# Nanobody designs against a Lactobacillus FMN-binding domain-containing protein

Target sequence: MKFKSGSYSSELEKPVKLKADVEIKNNQITDVKLSSAKGERKIEPELEAEFKGQIVSAQSVNIDGISSASILTKAVKSVVGNALAQARLDEESK

Starting nanobody, numbered sequentially like the target: QVQLVESGGGLVQAGGSLRLSCAASGFISEDADFYWYRQAPGKEREWVAAIDWAGGETRYADSVKGRFTISRDNAKNTVYLQMNSLKPEDTAVYYCNVINLTRSGLWVRYWGQGTQVTVSA

Modelled complex:
């Protein structure tokens, strides 16, 4: 999958209010931040770092998270996935 | 603050059974998820089982599928781990864990103190 370099954001309202900010450089996810829409902390730092570490290591949202059953893990996958969709390069036929 | 207290650990012969309990105190959100982890001497802590608090959906690590069952009793604020057909490889400290949404809107992970399970040959 190819990504356009840049900064991308997405917000989720339901079932968990969550904002993701994703940084992409040279077709690589380099950072993921999770917060409220106003940038306030929504997830304790060690738990947020675990999500970031898994996504950056996998270079996708196809992760196990903090156990795959968690409503929080599902919300993180959704909001980060929406941000990544914005970065996706359009590779239509010439 | 949430506090988790595990109980039910002990010494059991291989092939035996134990039932672990995790009693939770404090505010537990409907969106909380509960987990059992275990840590054997010299090894990293590993995930064993999970249950969502509201809907009761369960998941298991491959190493315990068919032998362990996680369950909950919302009225008692308690999560259980029924462990059957125990093997020496199941010897570990078992930890209860919750990821909870606090009243202030922060997602926080809480750990219990652990309970020792020892399975002899």
């Amino acid at each position: 999958m190819k990504f356009k370099s840049g900064s991308y954001s997405s917000e989720l309202e339901k079932p968990v209010k969550l904002k993701a900010d994703v940084e992409i450089k040279n077709n690589q996810i380099t950072d993921v931040k999770l917060s409220s829409a106003k940038g306030e902390r929504k997830i304790e730092p060690e738990l947020e770092a675990e999500f970031k570490g898994q996504i950056v290591s996998a270079q996708s949202v196809n992760i196990d998270g903090i156990s795959s059953a968690s409503i929080l893990t599902k919300a993180v996958k959704s909001v980060v996935g929406n941000a990544l969709a914005q970065a996706r390069l359009d590779e239509e036929s010439k | 603050q949430v506090q988790l207290v595990e109980s039910g650990g002990g010494l059991v012969q291989a092939g035996g059974s134990l039932r672990l309990s995790c009693a939770a105190s404090g505010f537990i959100s409907e969106d909380a998820d509960f987990y059992w982890y275990r840590q054997a001497p010299g090894k990293e802590r590993e995930w064993v089982a999970a249950i969502d608090w509201a809907g009761g959906e369960t998941r298991y690590a491959d190493s315990v599928k068919g032998r362990f069952t996680i369950s909950r009793d919302n009225a008692k604020n308690t999560v259980y781990l029924q462990m059957n057909s125990l093997k020496p490889e199941d010897t570990a400290v078992y930890y209860c864990n919750v990821i909870n949404l606090t009243r202030s809107g922060l997602w926080v992970r809480y750990w219990g103190q652990g309970t020792q399970v020892t399975v002899s040959a």

All structures and outcomes here are computed predictions, and none comes from an assay.

## Candidate 1: D33→N/W107→Q

In the starting design, the first template, CDR1 residue D33 hydrogen-bonds to target S70 and the backbone of I71. W107 in CDR3 rests against target V16, I43, I71 and L72, with backbone bonds to K42 and E44.

The pair is predicted to impair binding severely, and the candidate cannot be placed reliably on the target. Losing a large aromatic from a hydrophobic patch is a plausible cause, though the lost charge at 33 may also matter.

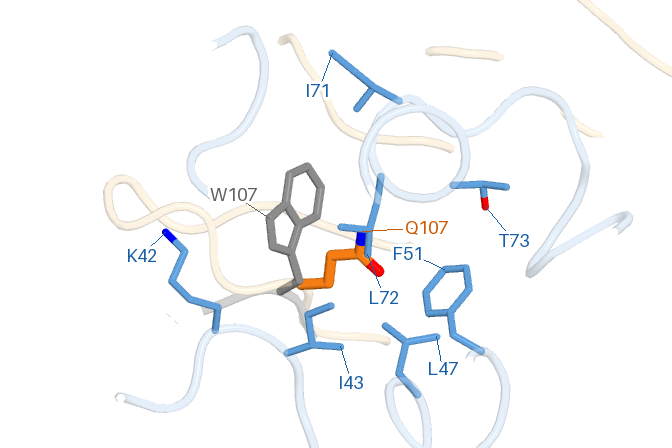
W107→Q laid onto the earlier pose near target I43, I71 and L72, with the old side chain gray, the new one orange and the target's residues blue. Each close-up shows one of several predicted models, with close polar atoms joined by dashes; the text counts only contacts that most of the models share.

## Candidate 2: L106→G

L106, in CDR3, lies along target R41, K42 and I43. Glycine ranks far worse and leaves the binding mode uncertain. It removes the side chain and makes the backbone more flexible, probably unsettling the loop that also carries W107.

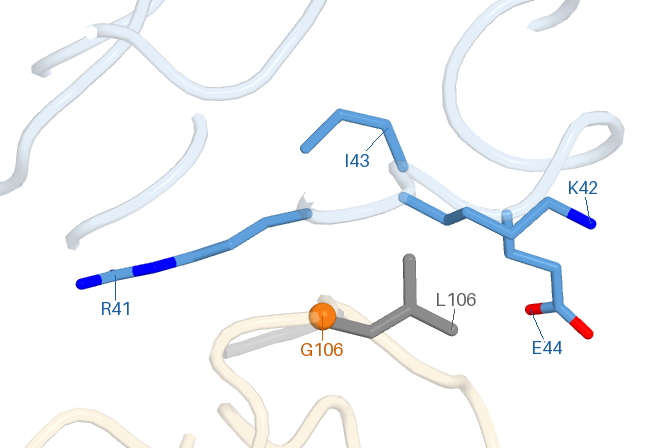
L106→G beside target R41, K42 and I43.

## Candidate 3: L106→R

Arginine replaces the same leucine against target R41 through I43. The swap is expected to hurt badly, again with no dependable placement. Length alone seems insufficient here, and a positive charge may be repelled by target R41 and K42.

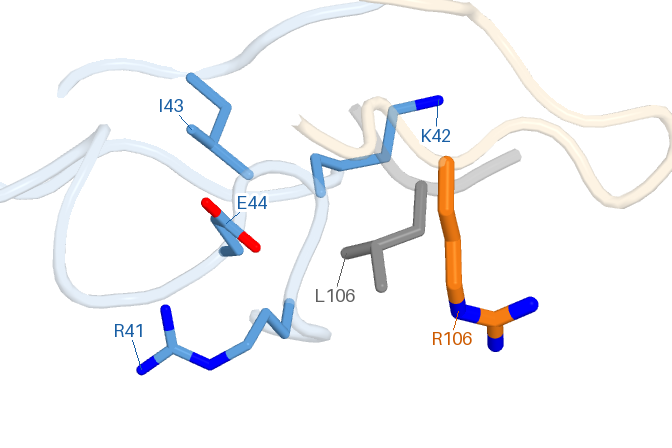
L106→R laid onto the earlier pose beside target R41, K42 and I43.

## Candidate 4: R109→Y

R109, in CDR3, makes a salt bridge with target E50 and a hydrogen bond involving the backbone with E44. Tyrosine is computed to be unfavorable. It leans on target L47 but makes neither polar interaction, which suggests that hydrophobic contact is a poor exchange for charge pairing in this acidic area.

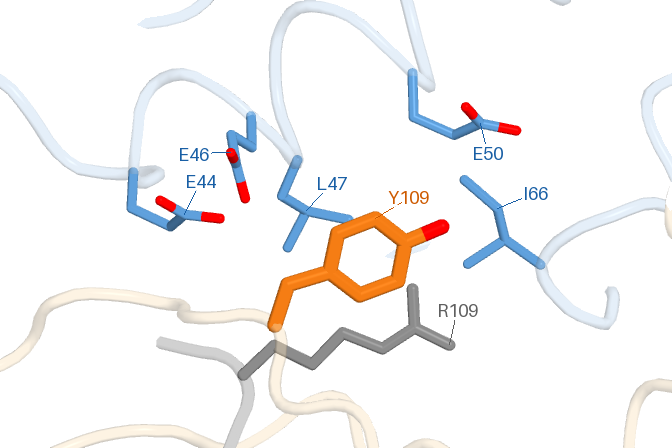
R109→Y among target E44, L47 and E50.

## Candidate 5: R109→G

This swap removes the side chain that reaches target E50, at the position that also bonds to E44. The candidate ranks worse. G109 only grazes target E44 and L47. Binder L106 gains contact with E44, but binder D31 and I99 lose target I71 and I66, respectively. The missing salt bridge probably matters, and the loosening appears to spread.

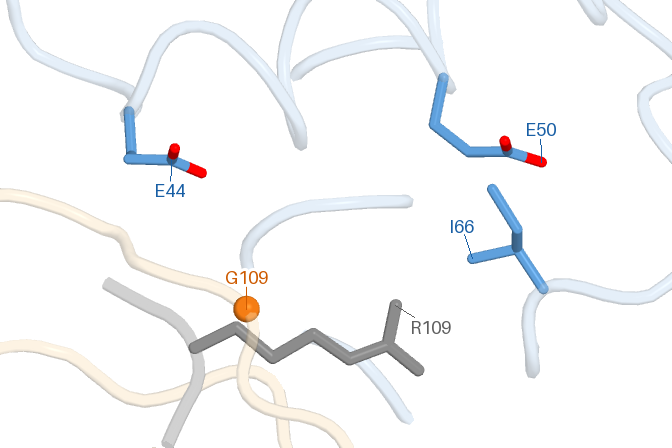
R109→G near target E44, E50 and I66.

## Candidate 6: L106→N/R109→K

Asparagine replaces the leucine along target R41 through I43, and lysine replaces the arginine paired with E50. Together they are predicted to be very damaging, and no trustworthy complex emerges. Given the earlier swaps at 106, losing leucine could be enough to explain this, so whether lysine can stand in for arginine remains open.

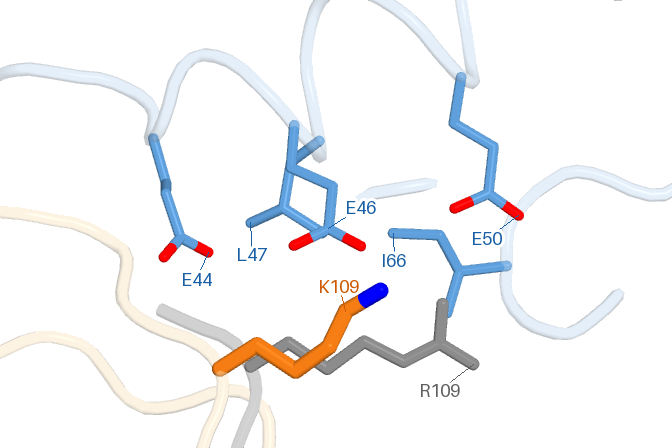
R109→K near target E44, E46 and E50.

## Candidate 7: D52→I/L106→T

D52, in CDR2, has no consistent contact with the target, while L106 covers target R41 through I43. This candidate ranks far below the template, with its position on the target unresolved. Threonine may be too short and polar to replace leucine, but its effect cannot be separated from that of I52.

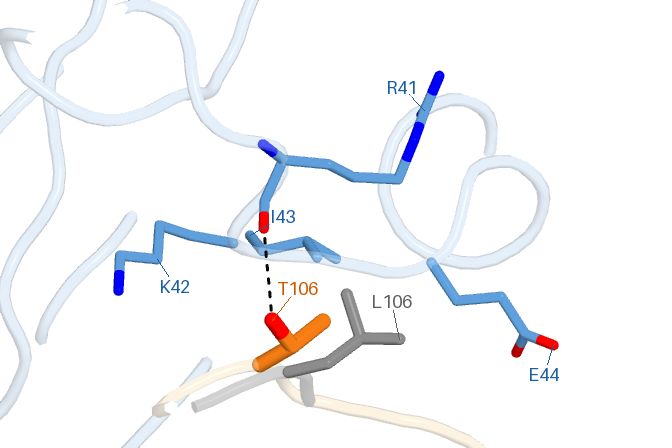
L106→T beside target R41, K42 and I43.

## Candidate 8: R59→Q/I99→M

R59, in CDR2, hydrogen-bonds to target S68 and touches A69. I99, in CDR3, sits against target L47 and I66.

The swaps are expected to hurt greatly, and the complex is too uncertain for its contacts to be read. Glutamine may fall short of target S68, or the longer methionine may fit poorly beside I66. The starting design remains the template.

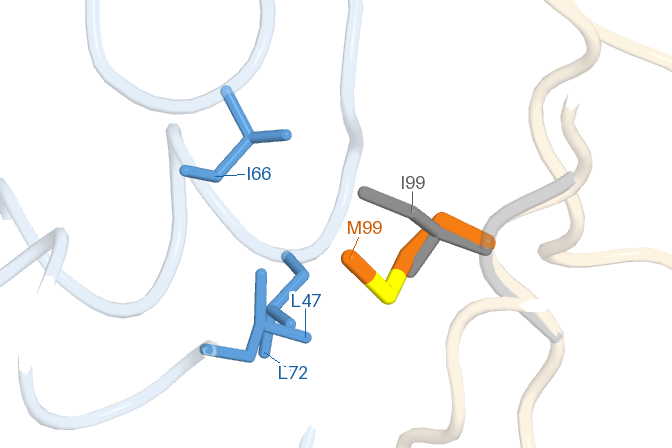
I99→M laid onto the earlier pose near target L47, I66 and L72.

## Candidate 9: D31→Y/Y35→L

Both positions belong to CDR1, where D31 touches target I71 and Y35 lies against target I66 and S67. The pair is predicted to improve binding and becomes the template.

Y31 spreads over target P15, V16 and I71 and hydrogen-bonds to the P15 backbone. L35 only brushes I66 and S67, and binder W107 loses contact with I71. An aromatic ring likely suits this nonpolar patch better than a carboxylate, although the smaller residue at 35 may contribute too.

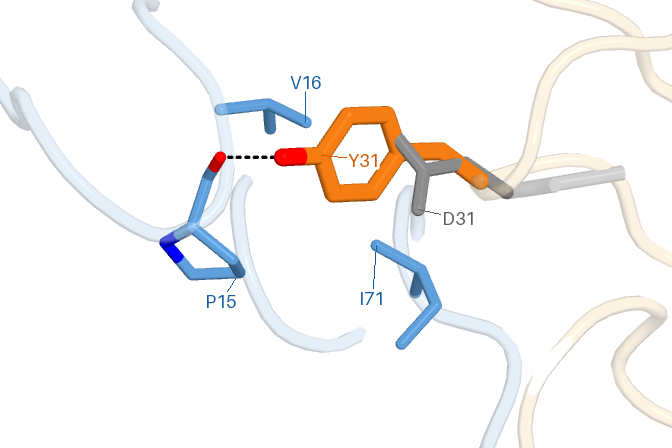
D31→Y against target P15, V16 and I71.

## Candidate 10: D33→E/D52→V

In the new template, D33 touches target S70 and bonds to the I71 backbone, while D52 still has no steady partner. This combination ranks better, and both swaps are carried forward.

E33 hydrogen-bonds to target S67 and S70, and V52 meets target A69. Glutamate's extra reach may suit the serine-rich loop, while valine puts a small hydrophobe next to alanine and removes a charge close to position 33. Either swap could account for the gain.

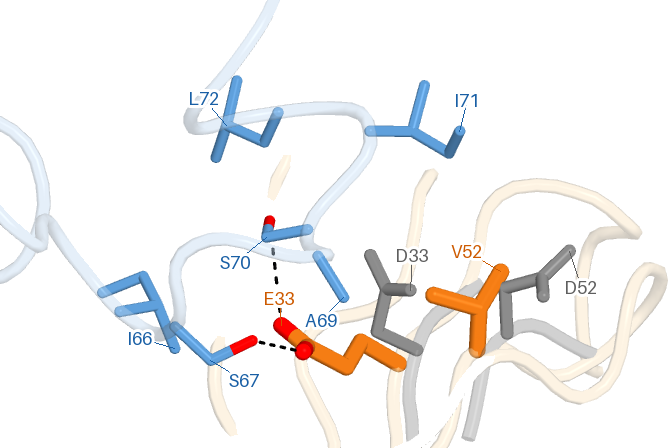
D33→E/D52→V along target S67, A69 and S70.

## Candidate 11: E33→D/R109→H

E33, bonded to target S67 and S70, returns to aspartate, and histidine replaces the arginine that engages target E44 and E50. The result is computed to be unfavorable.

D33 keeps S70 but loses S67. H109 retains the bond to E44 and touches target E46, and binder V108 gains contact with E44, but the E50 salt bridge is gone. Both shorter side chains give up a polar partner, so both may share the cost.

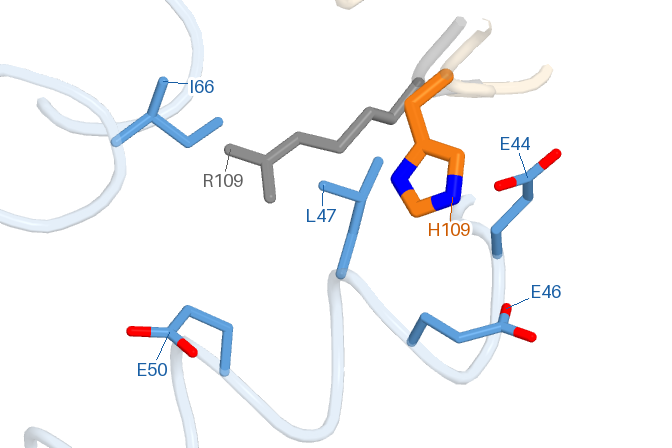
R109→H near target E44, E46 and E50.

## Candidate 12: R109→Y

Tyrosine is tried on the updated template, where R109 still engages target E44 and E50. Here it is predicted to impair binding severely.

Y109 again trades those partners for target L47. The binder gains contacts along target I66, S67 and S70, including a hydrogen bond from framework Y37 to the I66 backbone. However, binder Y31 loses target I71, and V52 and E57 lose target A69. This rearrangement suggests that the arginine helps hold the whole nanobody in position.

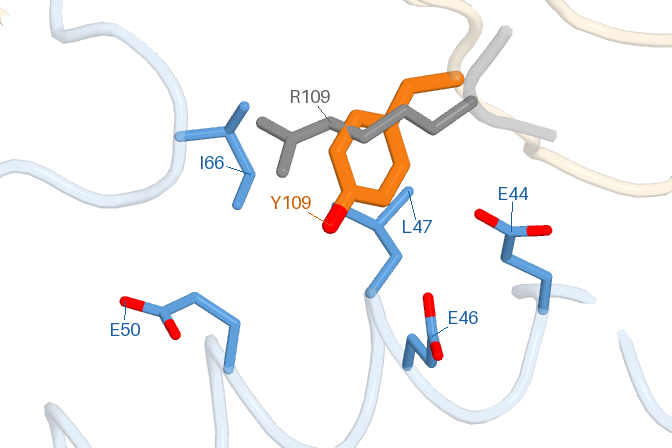
R109→Y near target E44, L47 and E50.

## Candidate 13: I99→V

Valine shortens the binder isoleucine lying against target L47 and I66 by one carbon. The swap is expected to help, and it joins the template.

V99 keeps I66 and gives up L47, so the contacts alone do not explain the gain. A compact side chain may let the surrounding residues settle more comfortably.

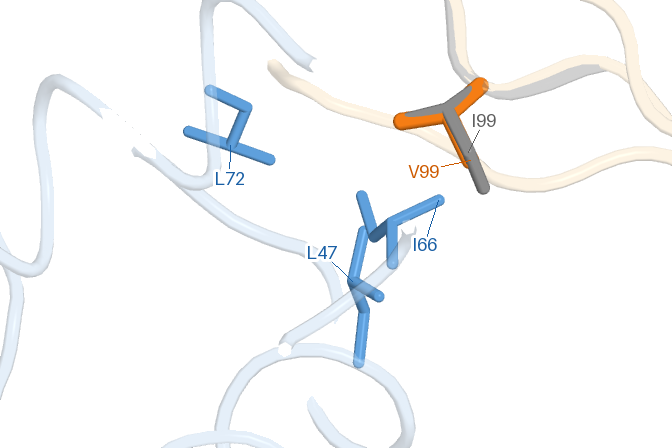
I99→V near target L47, I66 and L72.

## Candidate 14: Y31→T

Y31 now covers target V16 and I71. With threonine in its place, the candidate ranks far worse. T31 reaches only I71, presumably because it is too small to span the patch. This single swap supports a role for tyrosine in the gain from candidate 9.

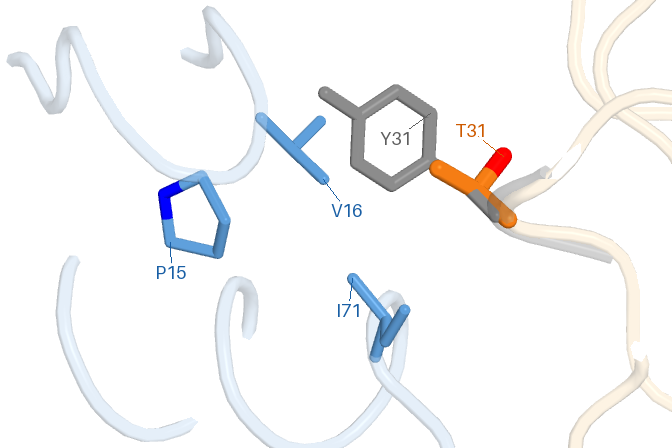
Y31→T near target P15, V16 and I71.

## Candidate 15: V99→Y

A large aromatic replaces the valine touching target I66. It is predicted to be highly damaging.

Y99 reaches target L47, I66 and A69, and binder E33 gains a bond to the target S70 backbone. Meanwhile, binder L35 loses I66, and E57 in CDR2 loses both A69 and its salt bridge with target K74. The ring probably acts as a wedge, adding its own contacts at its neighbors' expense.

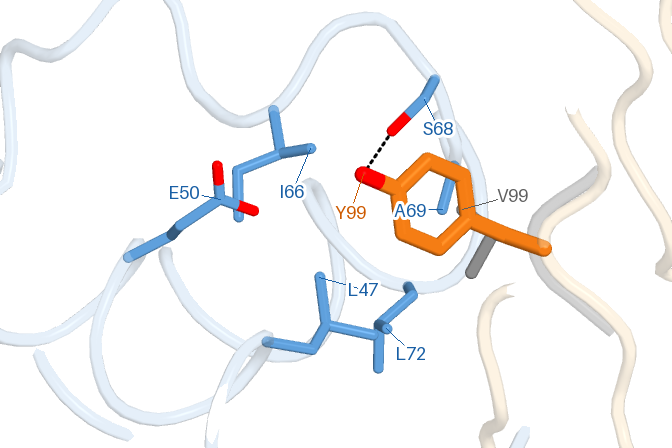
V99→Y among target L47, I66 and A69.

## Candidate 16: G105→L/L106→D

In CDR3, the G105 backbone hydrogen-bonds to target K42, and L106 rests along target R41 through I43. The pair is expected to hurt.

L105 loses the bond and hardly meets K42, while D106 only skims R41 and K42. Binder V99 and R109 pick up target L47. Aspartate makes no salt bridge despite the basic neighbors, which fits a preference for nonpolar contact at 106, though the bulk at 105 could also disturb the loop.

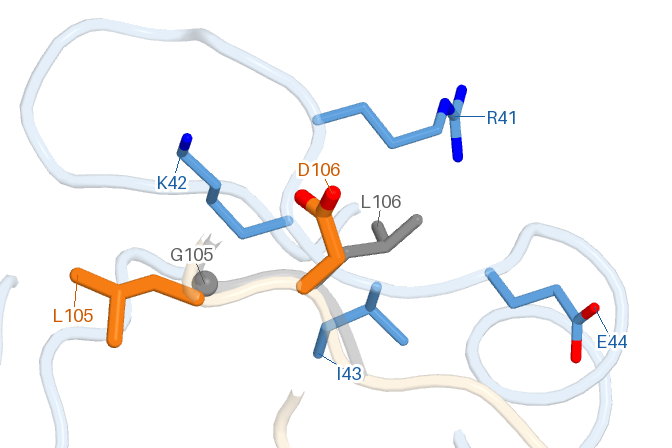
G105→L/L106→D beside target R41, K42 and I43.

## Candidate 17: Y31→R

Arginine replaces the tyrosine spanning target V16 and I71. This is computed to be unfavorable.

R31 touches I71 and hydrogen-bonds to the target P15 backbone, but like threonine it misses V16. The binder also loses the E57 salt bridge to target K74 and the G105 bond to target K42. Covering the nonpolar patch appears to matter more than bonding to P15.

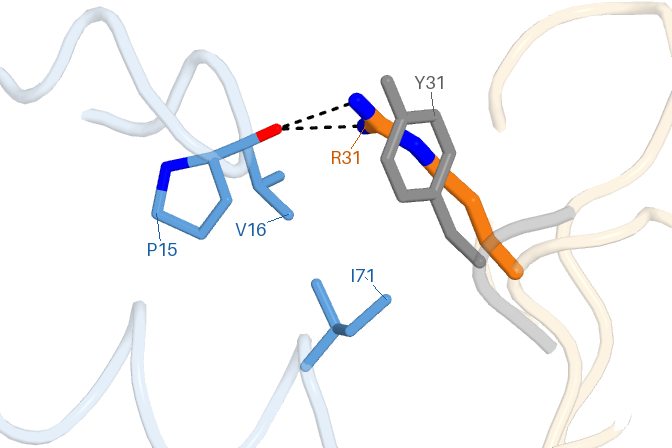
Y31→R near target P15, V16 and I71.

## Candidate 18: V52→I/L101→Y

V52 contacts target A69, and L101 in CDR3 sits just at the edge of target V16. Enlarging both gives a candidate that ranks worse.

I52 touches target A69 and S70, while Y101 lies against V16 and hydrogen-bonds to target K42. These added contacts do not explain the decline. Crowding or the cost of burying polar groups is possible, but neither swap is tested alone.

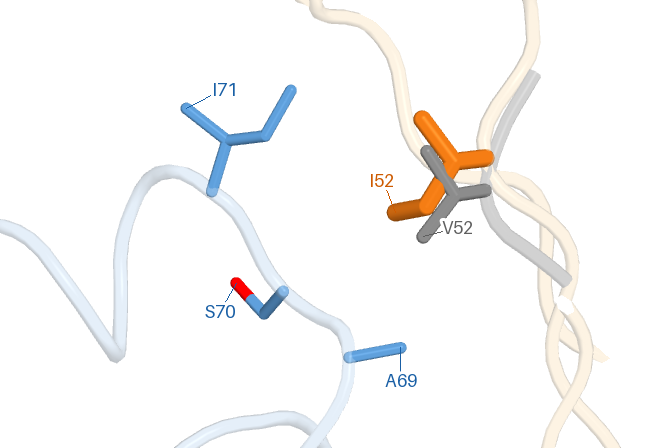
V52→I beside target A69, S70 and I71.

## Candidate 19: G105→A

Alanine adds a methyl group to the binder glycine whose backbone bonds to target K42. The swap is predicted to be tolerated, ranking about level with the template, which stays unchanged. A105 keeps the bond, suggesting that this position has room for a small side chain.

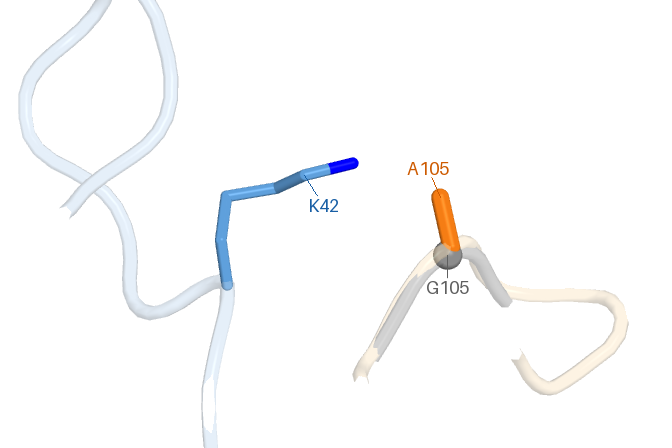
G105→A beside target K42.

## The resulting design

The best design is candidate 13, which carries D31→Y/D33→E/Y35→L/D52→V/I99→V. It ranks far better than the start, and its interface is predicted with confidence.

Final sequence: QVQLVESGGGLVQAGGSLRLSCAASGFISEYAEFLWYRQAPGKEREWVAAIVWAGGETRYADSVKGRFTISRDNAKNTVYLQMNSLKPEDTAVYYCNVVNLTRSGLWVRYWGQGTQVTVSA

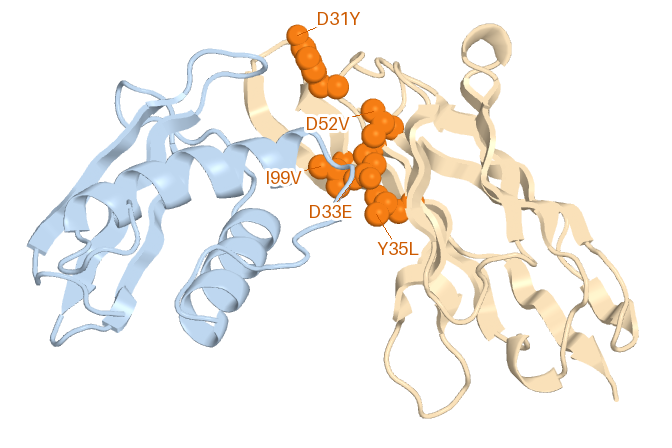
The final complex, with the target pale blue, the binder pale orange and the side chains that differ from the start as orange spheres.

## What the predictions favor against this target

In CDR3, the predictions favor leucine at 106 along target R41 through I43, and tryptophan at 107 against V16, I43 and L72, although W107 is changed only in a pair. Backbone bonds from 105 and 107 hold target K42 and E44, and either glycine or alanine suits 105. Arginine at 109 supplies the salt bridge to target E50, which every replacement with readable contacts loses.

In CDR1, they favor tyrosine at 31, broad enough to cover target V16 and I71. The best design also has E33 bonded to target S67, L35 against I66 and V52 against A69, each introduced as part of a pair. CDR2 keeps R59 bonded to target S68 and E57 paired with K74. Position 99 does best with a compact hydrophobe beside target I66.

The predictions argue against glycine or polar residues at 106, losing the charge at 109, giving up the ring at 31 and adding bulk at 99. Extra contacts alone are a poor guide, since several candidates gain them and still rank worse.